Design review of an antibody Fv against a Bacteroidota DUF4286 domain-containing protein

Target sequence: MIIYNVTVKVESDIADEWVSWMKKEHMPDLMTTGLFTDSRLCRLLEQDELEGRTYVAQYFCNSIDDYNRYISDHAQGMRDKGFARFGNKFIAFRTIMEIE

Starting Fv: VH: DVQLQESGPSLVKPSQTLSLTCSVTGDSVRIHFWSWIRKFPGNRLEYMGYVLSKRVTFYNPSLKSRISITRDTSKNQYYLDLNSVTTEDTATYYCANERLDYWGQGTLVTVSA VL: DIVLTQSPATLSVTPGNSVSLSCRASQSVLDDLHWYQQKSHESPRLLIKFASTLESGIPSRFSGSGSGTDFTLSINSVETEDFGMYFCQQGLMLPLTFGGGTKLEIK

Computed backbone of the complex, before any changes:
Amino acid sequence: MIIYNVTVKVESDIADEWVSWMKKEHMPDLMTTGLFTDSRLCRLLEQDELEGRTYVAQYFCNSIDDYNRYISDHAQGMRDKGFARFGNKFIAFRTIMEIE
Amino acid sequence: DVQLQESGPSLVKPSQTLSLTCSVTGDSVRIHFWSWIRKFPGNRLEYMGYVLSKRVTFYNPSLKSRISITRDTSKNQYYLDLNSVTTEDTATYYCANERLDYWGQGTLVTVSA
Amino acid sequence: DIVLTQSPATLSVTPGNSVSLSCRASQSVLDDLHWYQQKSHESPRLLIKFASTLESGIPSRFSGSGSGTDFTLSINSVETEDFGMYFCQQGLMLPLTFGGGTKLEIK
């Protein structure tokens, strides 16, 4: 089982809209690809949130091949939509993890 | 505009801890991801990691558990500690902001007996 | 880790001529590929972000293209101030990684 883990800092003035978009549109769009079996969005606690909030989005895949297919076939379009909507008001760092 | 400046010793002995400071002006250390990158002799660049907060860091697995990146929001500084150095850690060390569009000028650290 | 392979290692050019530098990724990095210039005794300077977007303040003779695994930095009509090292960097996956560099030198 593979986890595609995305740590995202979101500027305060768009954070509520970004969370709503993630839950209602973006995460469902990723799930619709058929390449992920589950997803979750978490807010990191114990952070200084004066100018932004930090979230973690996790997407679960059965294999690294499913992740690679997501990257090759879907990821650019998904990133383009986020940039078109929110511009530079969020920044993300990505890791790929395997459940032991 | 953001400005970053590295400071620290230029010479460190093997097995010691390399400790560097990045001083930031024009932005707050409290609220962004802040990075360390190093450049070895021969022009190889290595991303070392970042700090966002006390508990939110990333460290390149190539550094194993030798690396620590911390911050002091009252001084608007963040720090690199690299433990148990060897001559293979000789490099120019840079601090950089989260998008890697602002870099410090770099500081050469030589690890030598 | 995603490996970025730059070619050629060294490129000799007469000022006024145009050049292209290659960066090839070991797996797709989408458009999350960035180009830096580093002159002697200076820090890296961002030239191109997201494969093709010119950074503010960078001369228009620089341009970038490509997506996925194959990327190109082009310099139209090289000037003497352009000589130095050029690195590509992928931002898709941690750890962020850099190419081995291309040295642009006077012929």
């Amino acid at each position: 089982m593979i986890i595609y883990n995305v740590t995202v800092k979101v500027e305060s003035d768009i954070a509520d809209e970004w969370v709503s978009w993630m839950k209602k549109e973006h995460m469902p769009d990723l799930m619709t690809t058929g390449l992920f079996t589950d997803s979750r969005l978490c807010r990191l606690l114990e952070q200084d949130e004066l100018e932004g909030r930090t979230y973690v989005a996790q997407y679960f895949c059965n294999s690294i091949d499913d992740y690679n297919r997501y990257i090759s076939d879907h990821a650019q379009g998904m990133r383009d939509k986020g940039f078109a909507r929110f511009g530079n008001k969020f920044i993300a760092f990505r890791t790929i993890m395997e459940i032991e | 505009d953001v400005q970053l400046q590295e400071s620290g010793p230029s010479l460190v002995k093997p097995s010691q801890t390399l400790s560097l400071t990045c001083s930031v002006t024009g932005d707050s250390v409290r609220i962004h991801f802040w990075s360390w990158i190093r450049k070895f002799p021969g022009n190889r660049l290595e991303y070392m990691g970042y700090v966002l907060s006390k508990r939110v860091t990333f460290y390149n697995p190539s550094l194993k558990s030798r690396i620590s990146i911390t911050r002091d929001t009252s001084k608007n500084q963040y720090y690199l500690d690299l433990n148990s150095v060897t001559t293979e850690d000789t490099a120019t060390y840079y601090c950089a902001n989260e998008r890697l569009d602002y870099w410090g000028q770099g500081t050469l650290v030589t690890v030598s007996a | 880790d995603i490996v970025l392979t730059q070619s050629p290692a060294t490129l000799s050019v007469t000022p006024g001529n145009s050049v292209s530098l290659s960066c090839r990724a070991s797996q797709s990095v989408l458009d999350d590929l960035h180009w830096y210039q580093q002159k002697s005794h200076e820090s890296p300077r961002l030239l191109i972000k997201f494969a093709s977007t010119l950074e503010s303040g960078i001369p228009s003779r620089f341009s970038g293209s490509g997506s996925g695994t194959d990327f190109t930095l082009s310099i139209n009509s090289v000037e003497t101030e352009d000589f130095g090292m050029y690195f590509c960097q992928q931002g898709l996956m941690l750890p962020l990684t850099f190419g081995g560099g291309t040295k642009l030198e006077i012929k």

In the starting model, the heavy chain covers target strand residues, including Lys9, Ile91 and Phe93, and an acidic loop spanning Glu46 to Glu51. The light chain meets the strand around Arg94 and a helical surface bearing Gln76 and Arg79. Structures and binding outcomes alike are computed predictions, not measurements.

Numbering is sequential along each chain. Antibody residues are labelled heavy-chain or light-chain, and all others belong to the target. Each step starts from the incumbent, the best design so far.

Step 1. Logged heavy-chain p.Glu98Leu. Predicted affinity for the target: much worsened. The glutamate in CDR-H3 rests against Ile91, with Lys9 nearby. Leucine removes a charge that may suit that neighbourhood, but the variant cannot be placed reliably, so its contacts are unknown.

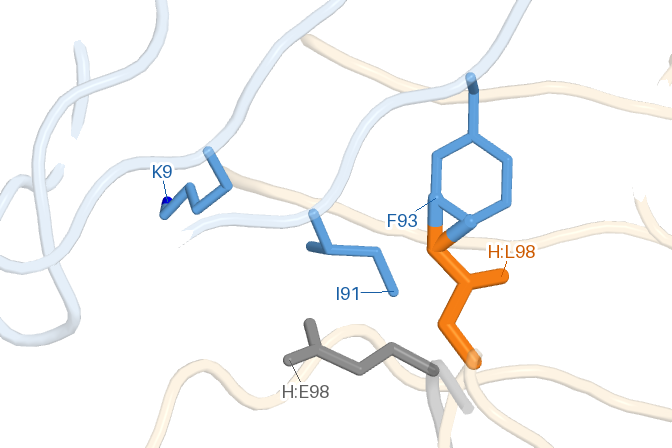
Heavy-chain p.Glu98Leu, with the old side chain gray, the new one orange, and target Lys9, Ile91 and Phe93 blue. These views use one predicted model apiece and draw its polar contacts as dashes; a bond that most other predictions lack is treated as absent in the text.

Step 2. Against the target, the variant combining heavy-chain p.Leu52Phe and light-chain p.Leu92Glu is a worse predicted binder than the incumbent. Phenylalanine keeps the leucine's contact with Thr54 and adds Lys9 and Gln47. Glutamate forms salt bridges with Arg79 and Arg94, which its predecessor only grazes. However, light-chain Asp32 loses its salt bridge and packing with Arg79, and light-chain Met93 leaves Tyr67. The losses may outweigh the gains, though neither change can be blamed alone.

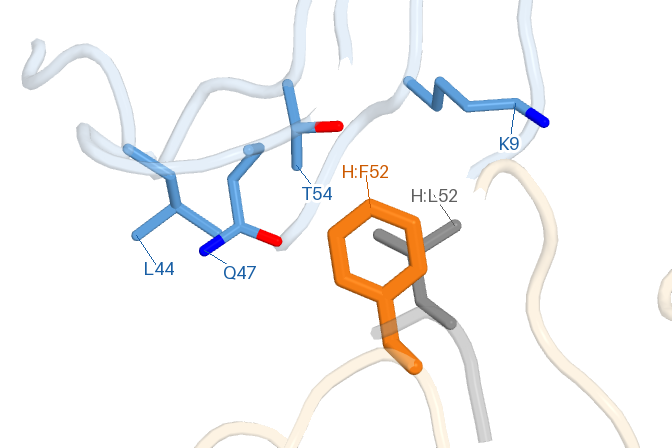
Heavy-chain p.Leu52Phe with target Lys9, Leu44, Gln47 and Thr54.

Step 3. The heavy-chain p.Arg99Gly variant is predicted to bind the target worse. This CDR-H3 arginine hydrogen-bonds to the backbone of Asn88 and Phe90 and lies against Ile91. Glycine, lacking a side chain, keeps no lasting contact and may also loosen the loop.

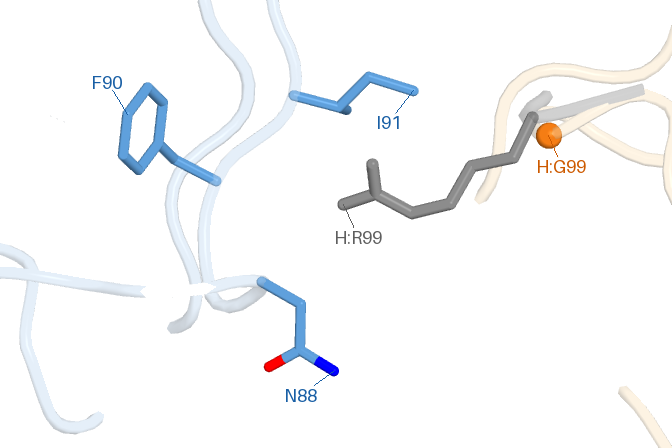
Heavy-chain p.Arg99Gly with target Asn88, Phe90 and Ile91.

Step 4. Logged light-chain p.Leu30Phe. Modelled affinity: much worsened. The CDR-L1 leucine nestles against Ile71, Ala75 and Gln76. A rigid ring may be too bulky for this helical surface, although the variant yields no dependable bound structure to confirm that.

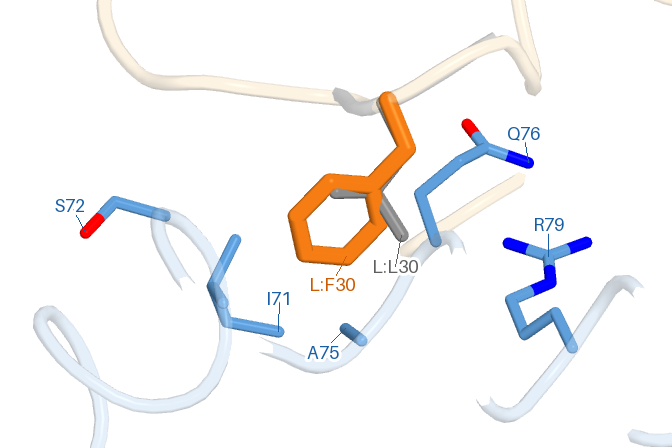
Light-chain p.Leu30Phe laid onto the earlier design's pose, with target Ile71, Ala75, Gln76 and Arg79.

Step 5. The variant pairing heavy-chain p.Ile31His with light-chain p.Leu92Gln is a better predicted binder than the incumbent. Histidine preserves the isoleucine's backbone hydrogen bond to Lys9 and its packing against Glu51. Glutamine replaces a loosely engaged CDR-L3 leucine and hydrogen-bonds to Tyr67 and Arg79. Packing against Arg79 passes from light-chain Asp32 to light-chain Leu30, but the aspartate keeps its salt bridge. A neutral amide may thus share Arg79 more easily than the glutamate of step 2, though neither change is tested alone here. Both are carried forward.

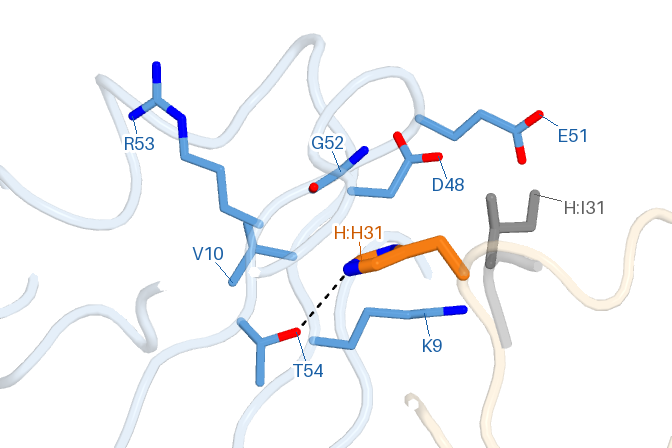
Heavy-chain p.Ile31His with target residues including Lys9, Asp48 and Glu51.

Step 6. The heavy-chain p.Phe33Tyr variant is expected to bind worse. Tyrosine retains the ring's contacts with Lys9, Ile91 and Phe93 and adds a hydrogen bond to the Thr7 backbone. The contacts do not explain the decline; perhaps burying the hydroxyl costs more than its bond repays.

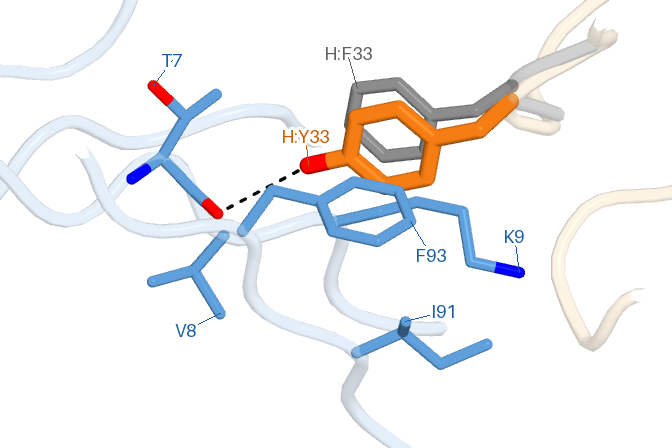
Heavy-chain p.Phe33Tyr with target Thr7, Lys9, Ile91 and Phe93.

Step 7. Logged light-chain p.Phe50Arg. Computed affinity: improved. The CDR-L2 phenylalanine has no persistent contact, and arginine only brushes Phe83, so direct contact explains little. Its positive charge may ease the repulsion between light-chain Asp31 and nearby target Asp80. The change joins the incumbent.

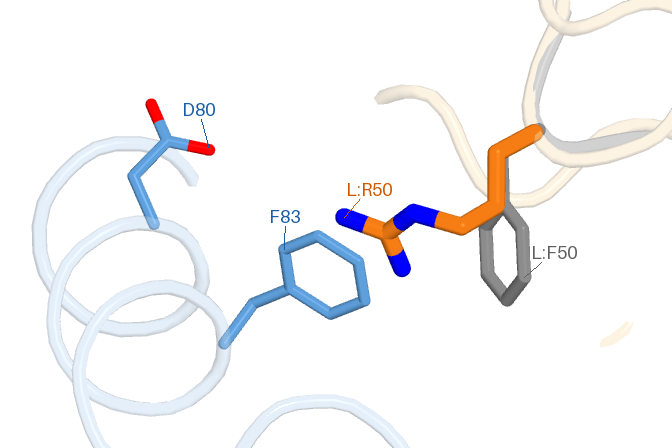
Light-chain p.Phe50Arg with target Asp80 and Phe83.

Step 8. Against the target, the heavy-chain p.Arg99Ser variant is a far worse predicted binder than the incumbent. Serine loses the arginine's hydrogen bonds to Asn88 and Phe90 and scarcely reaches Ile91. Heavy-chain Glu98 also loses the salt bridge it now makes with Lys9. Together with step 3, this suggests that the position needs a long hydrogen-bond donor.

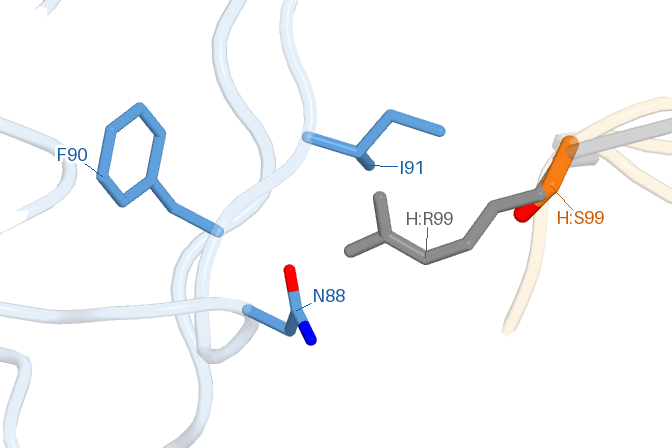
Heavy-chain p.Arg99Ser with target Asn88, Phe90 and Ile91.

Step 9. The heavy-chain p.Tyr50Met variant is modelled to bind worse. Both side chains contact Phe93, which heavy-chain Glu98 now touches too. However, heavy-chain Leu52 leaves Thr54, and heavy-chain Arg99 loses its bond to Phe90. The flat CDR-H2 ring may brace the interface better than flexible methionine.

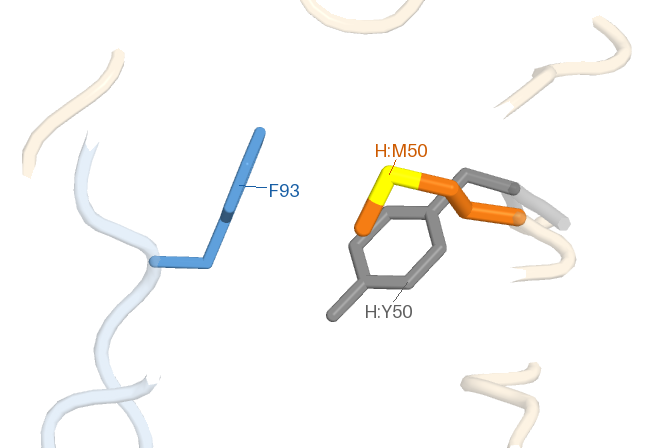
Heavy-chain p.Tyr50Met with target Phe93.

Step 10. Logged light-chain p.Leu30Ala. Predicted affinity: much worsened. Leucine now sits against Ala75, Gln76 and Arg79, which alanine merely skims. Across the interface, heavy-chain His31 shifts from Leu50 and Glu51 to Lys9, Gly52 and Arg53. With phenylalanine also disfavored, the helical surface appears to need a medium-sized aliphatic group.

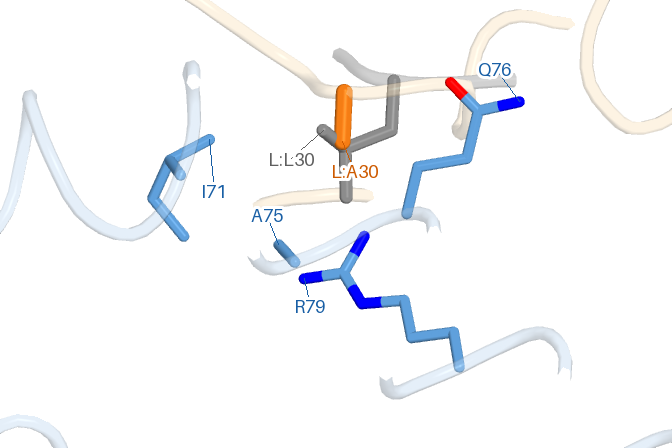
Light-chain p.Leu30Ala with target Ile71, Ala75, Gln76 and Arg79.

Step 11. The heavy-chain p.Arg30Ile variant is predicted to be about as good a binder as the incumbent. Isoleucine keeps the packing against Asp48 but loses the salt bridge, while heavy-chain Phe58 gains contact with Thr95 and light-chain Leu94 packs against Arg94. Either the bridge contributes little or these gains offset it. The incumbent keeps arginine.

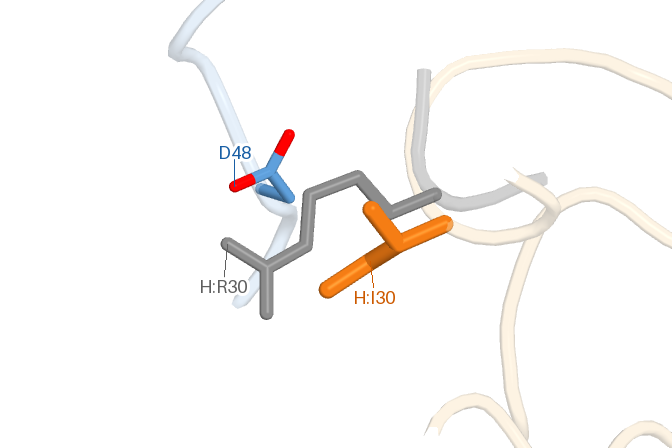
Heavy-chain p.Arg30Ile with target Asp48.

Step 12. The heavy-chain p.Val56Phe variant is expected to bind the target better. Valine in CDR-H2 touches Leu44, whereas phenylalanine spans Leu44 and Thr7, plausibly burying more nonpolar surface between loop and strand. The change is carried forward.

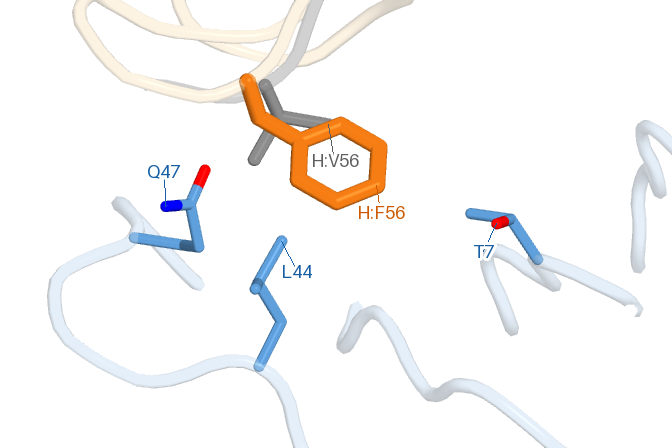
Heavy-chain p.Val56Phe with target Thr7, Leu44 and Gln47.

Step 13. Logged heavy-chain p.His31Gly. Modelled affinity: roughly maintained. Histidine's hydrogen bond to Asp48 disappears, as does its packing against Asp48, Leu50 and Glu51. The backbone bond to Lys9 survives, and heavy-chain His32 picks up Glu51. The side chain seems dispensable, which hints, without proof, that the light-chain glutamine matters more in step 5. Histidine stays.

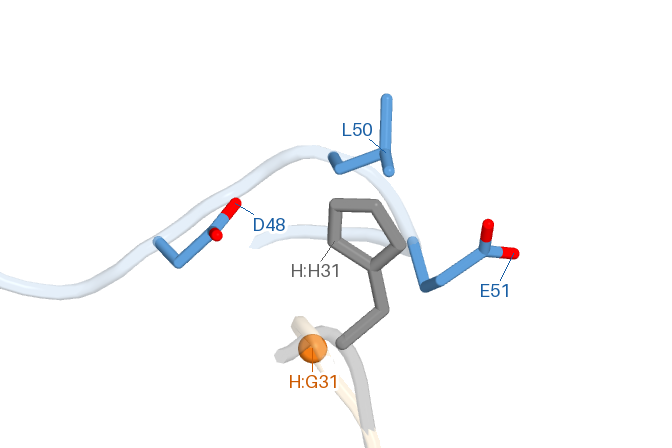
Heavy-chain p.His31Gly with target Asp48, Leu50 and Glu51.

Step 14. Against the target, the heavy-chain p.Phe56Asn variant is a worse predicted binder than the incumbent. The ring's packing against Thr7 and Leu44 gives way to glancing contacts, and heavy-chain His31 loses its bond to Asp48. Light-chain Leu30 gains Ile71, apparently without making up the difference. As in step 12, nonpolar bulk seems to suit this patch.

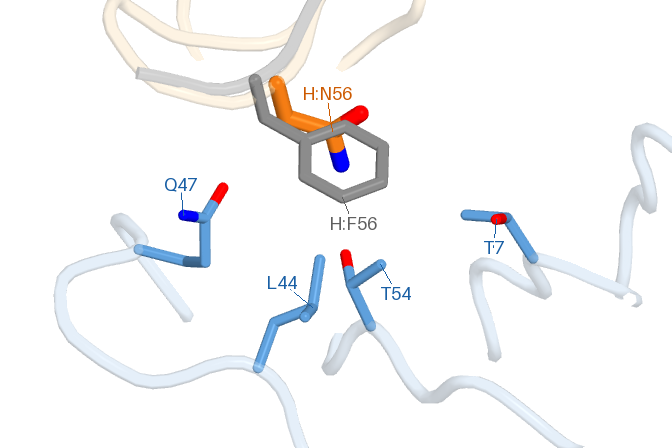
Heavy-chain p.Phe56Asn with target Thr7, Leu44, Gln47 and Thr54.

Step 15. The heavy-chain p.Phe33Leu variant is predicted to bind far worse. The CDR-H1 ring covers Thr7, Lys9, Ile91 and Phe93, while leucine reaches only Phe93. Lys9 also loses its hydrogen bond with heavy-chain His32 and its salt bridge with heavy-chain Glu98, suggesting that the ring helps hold the lysine among its polar partners.

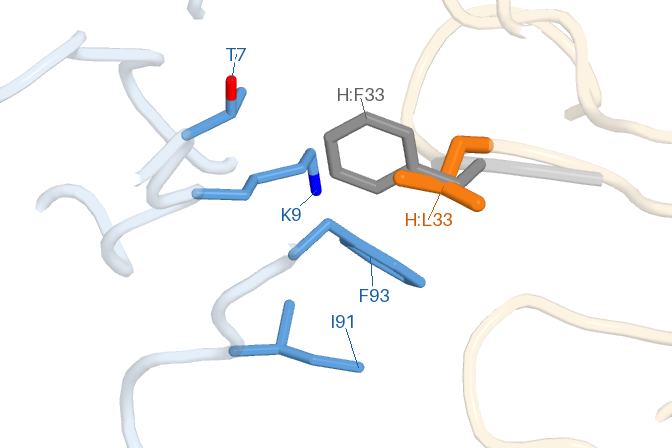
Heavy-chain p.Phe33Leu with target Thr7, Lys9, Ile91 and Phe93.

The best design overall comes from step 12 and carries heavy-chain p.Ile31His and p.Val56Phe with light-chain p.Phe50Arg and p.Leu92Gln. It is predicted to bind far better than the starting Fv. Its interface is modelled with confidence, with light-chain Arg50 now resting against Phe83.

Final Fv: VH: DVQLQESGPSLVKPSQTLSLTCSVTGDSVRHHFWSWIRKFPGNRLEYMGYVLSKRFTFYNPSLKSRISITRDTSKNQYYLDLNSVTTEDTATYYCANERLDYWGQGTLVTVSA VL: DIVLTQSPATLSVTPGNSVSLSCRASQSVLDDLHWYQQKSHESPRLLIKRASTLESGIPSRFSGSGSGTDFTLSINSVETEDFGMYFCQQGQMLPLTFGGGTKLEIK

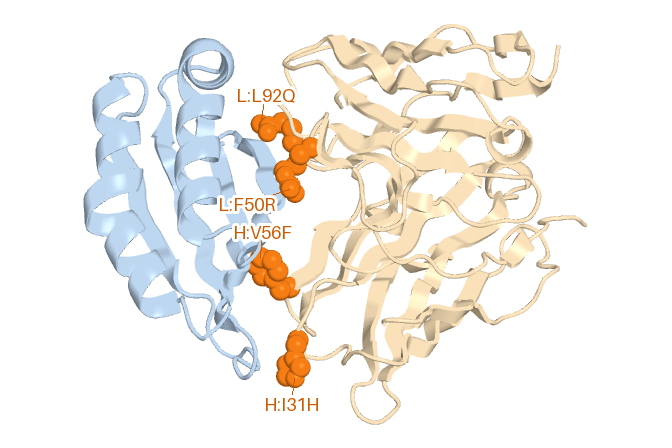
The whole final complex, with the target pale blue, the Fv pale orange and side chains that differ from the start as orange spheres.

On the target's strands, the predictions favor heavy-chain Phe33 over Lys9, Ile91 and Phe93, supported by aromatic heavy-chain Tyr50 and acidic heavy-chain Glu98. They favor a long donor, heavy-chain Arg99, reaching the Asn88 and Phe90 backbone, and a large hydrophobe, heavy-chain Phe56, across Thr7 and Leu44. On the helical side they prefer the medium-sized light-chain Leu30, positive light-chain Arg50 near Asp80 and Phe83, and probably neutral, polar light-chain Gln92 beside Arg79. Heavy-chain positions 30 and 31, facing the acidic loop, appear more tolerant.

The predictions argue against shortening heavy-chain Arg99, making heavy-chain Glu98 hydrophobic, resizing light-chain Leu30, adding a hydroxyl to heavy-chain Phe33, or giving up the rings at heavy-chain positions 33, 50 and 56.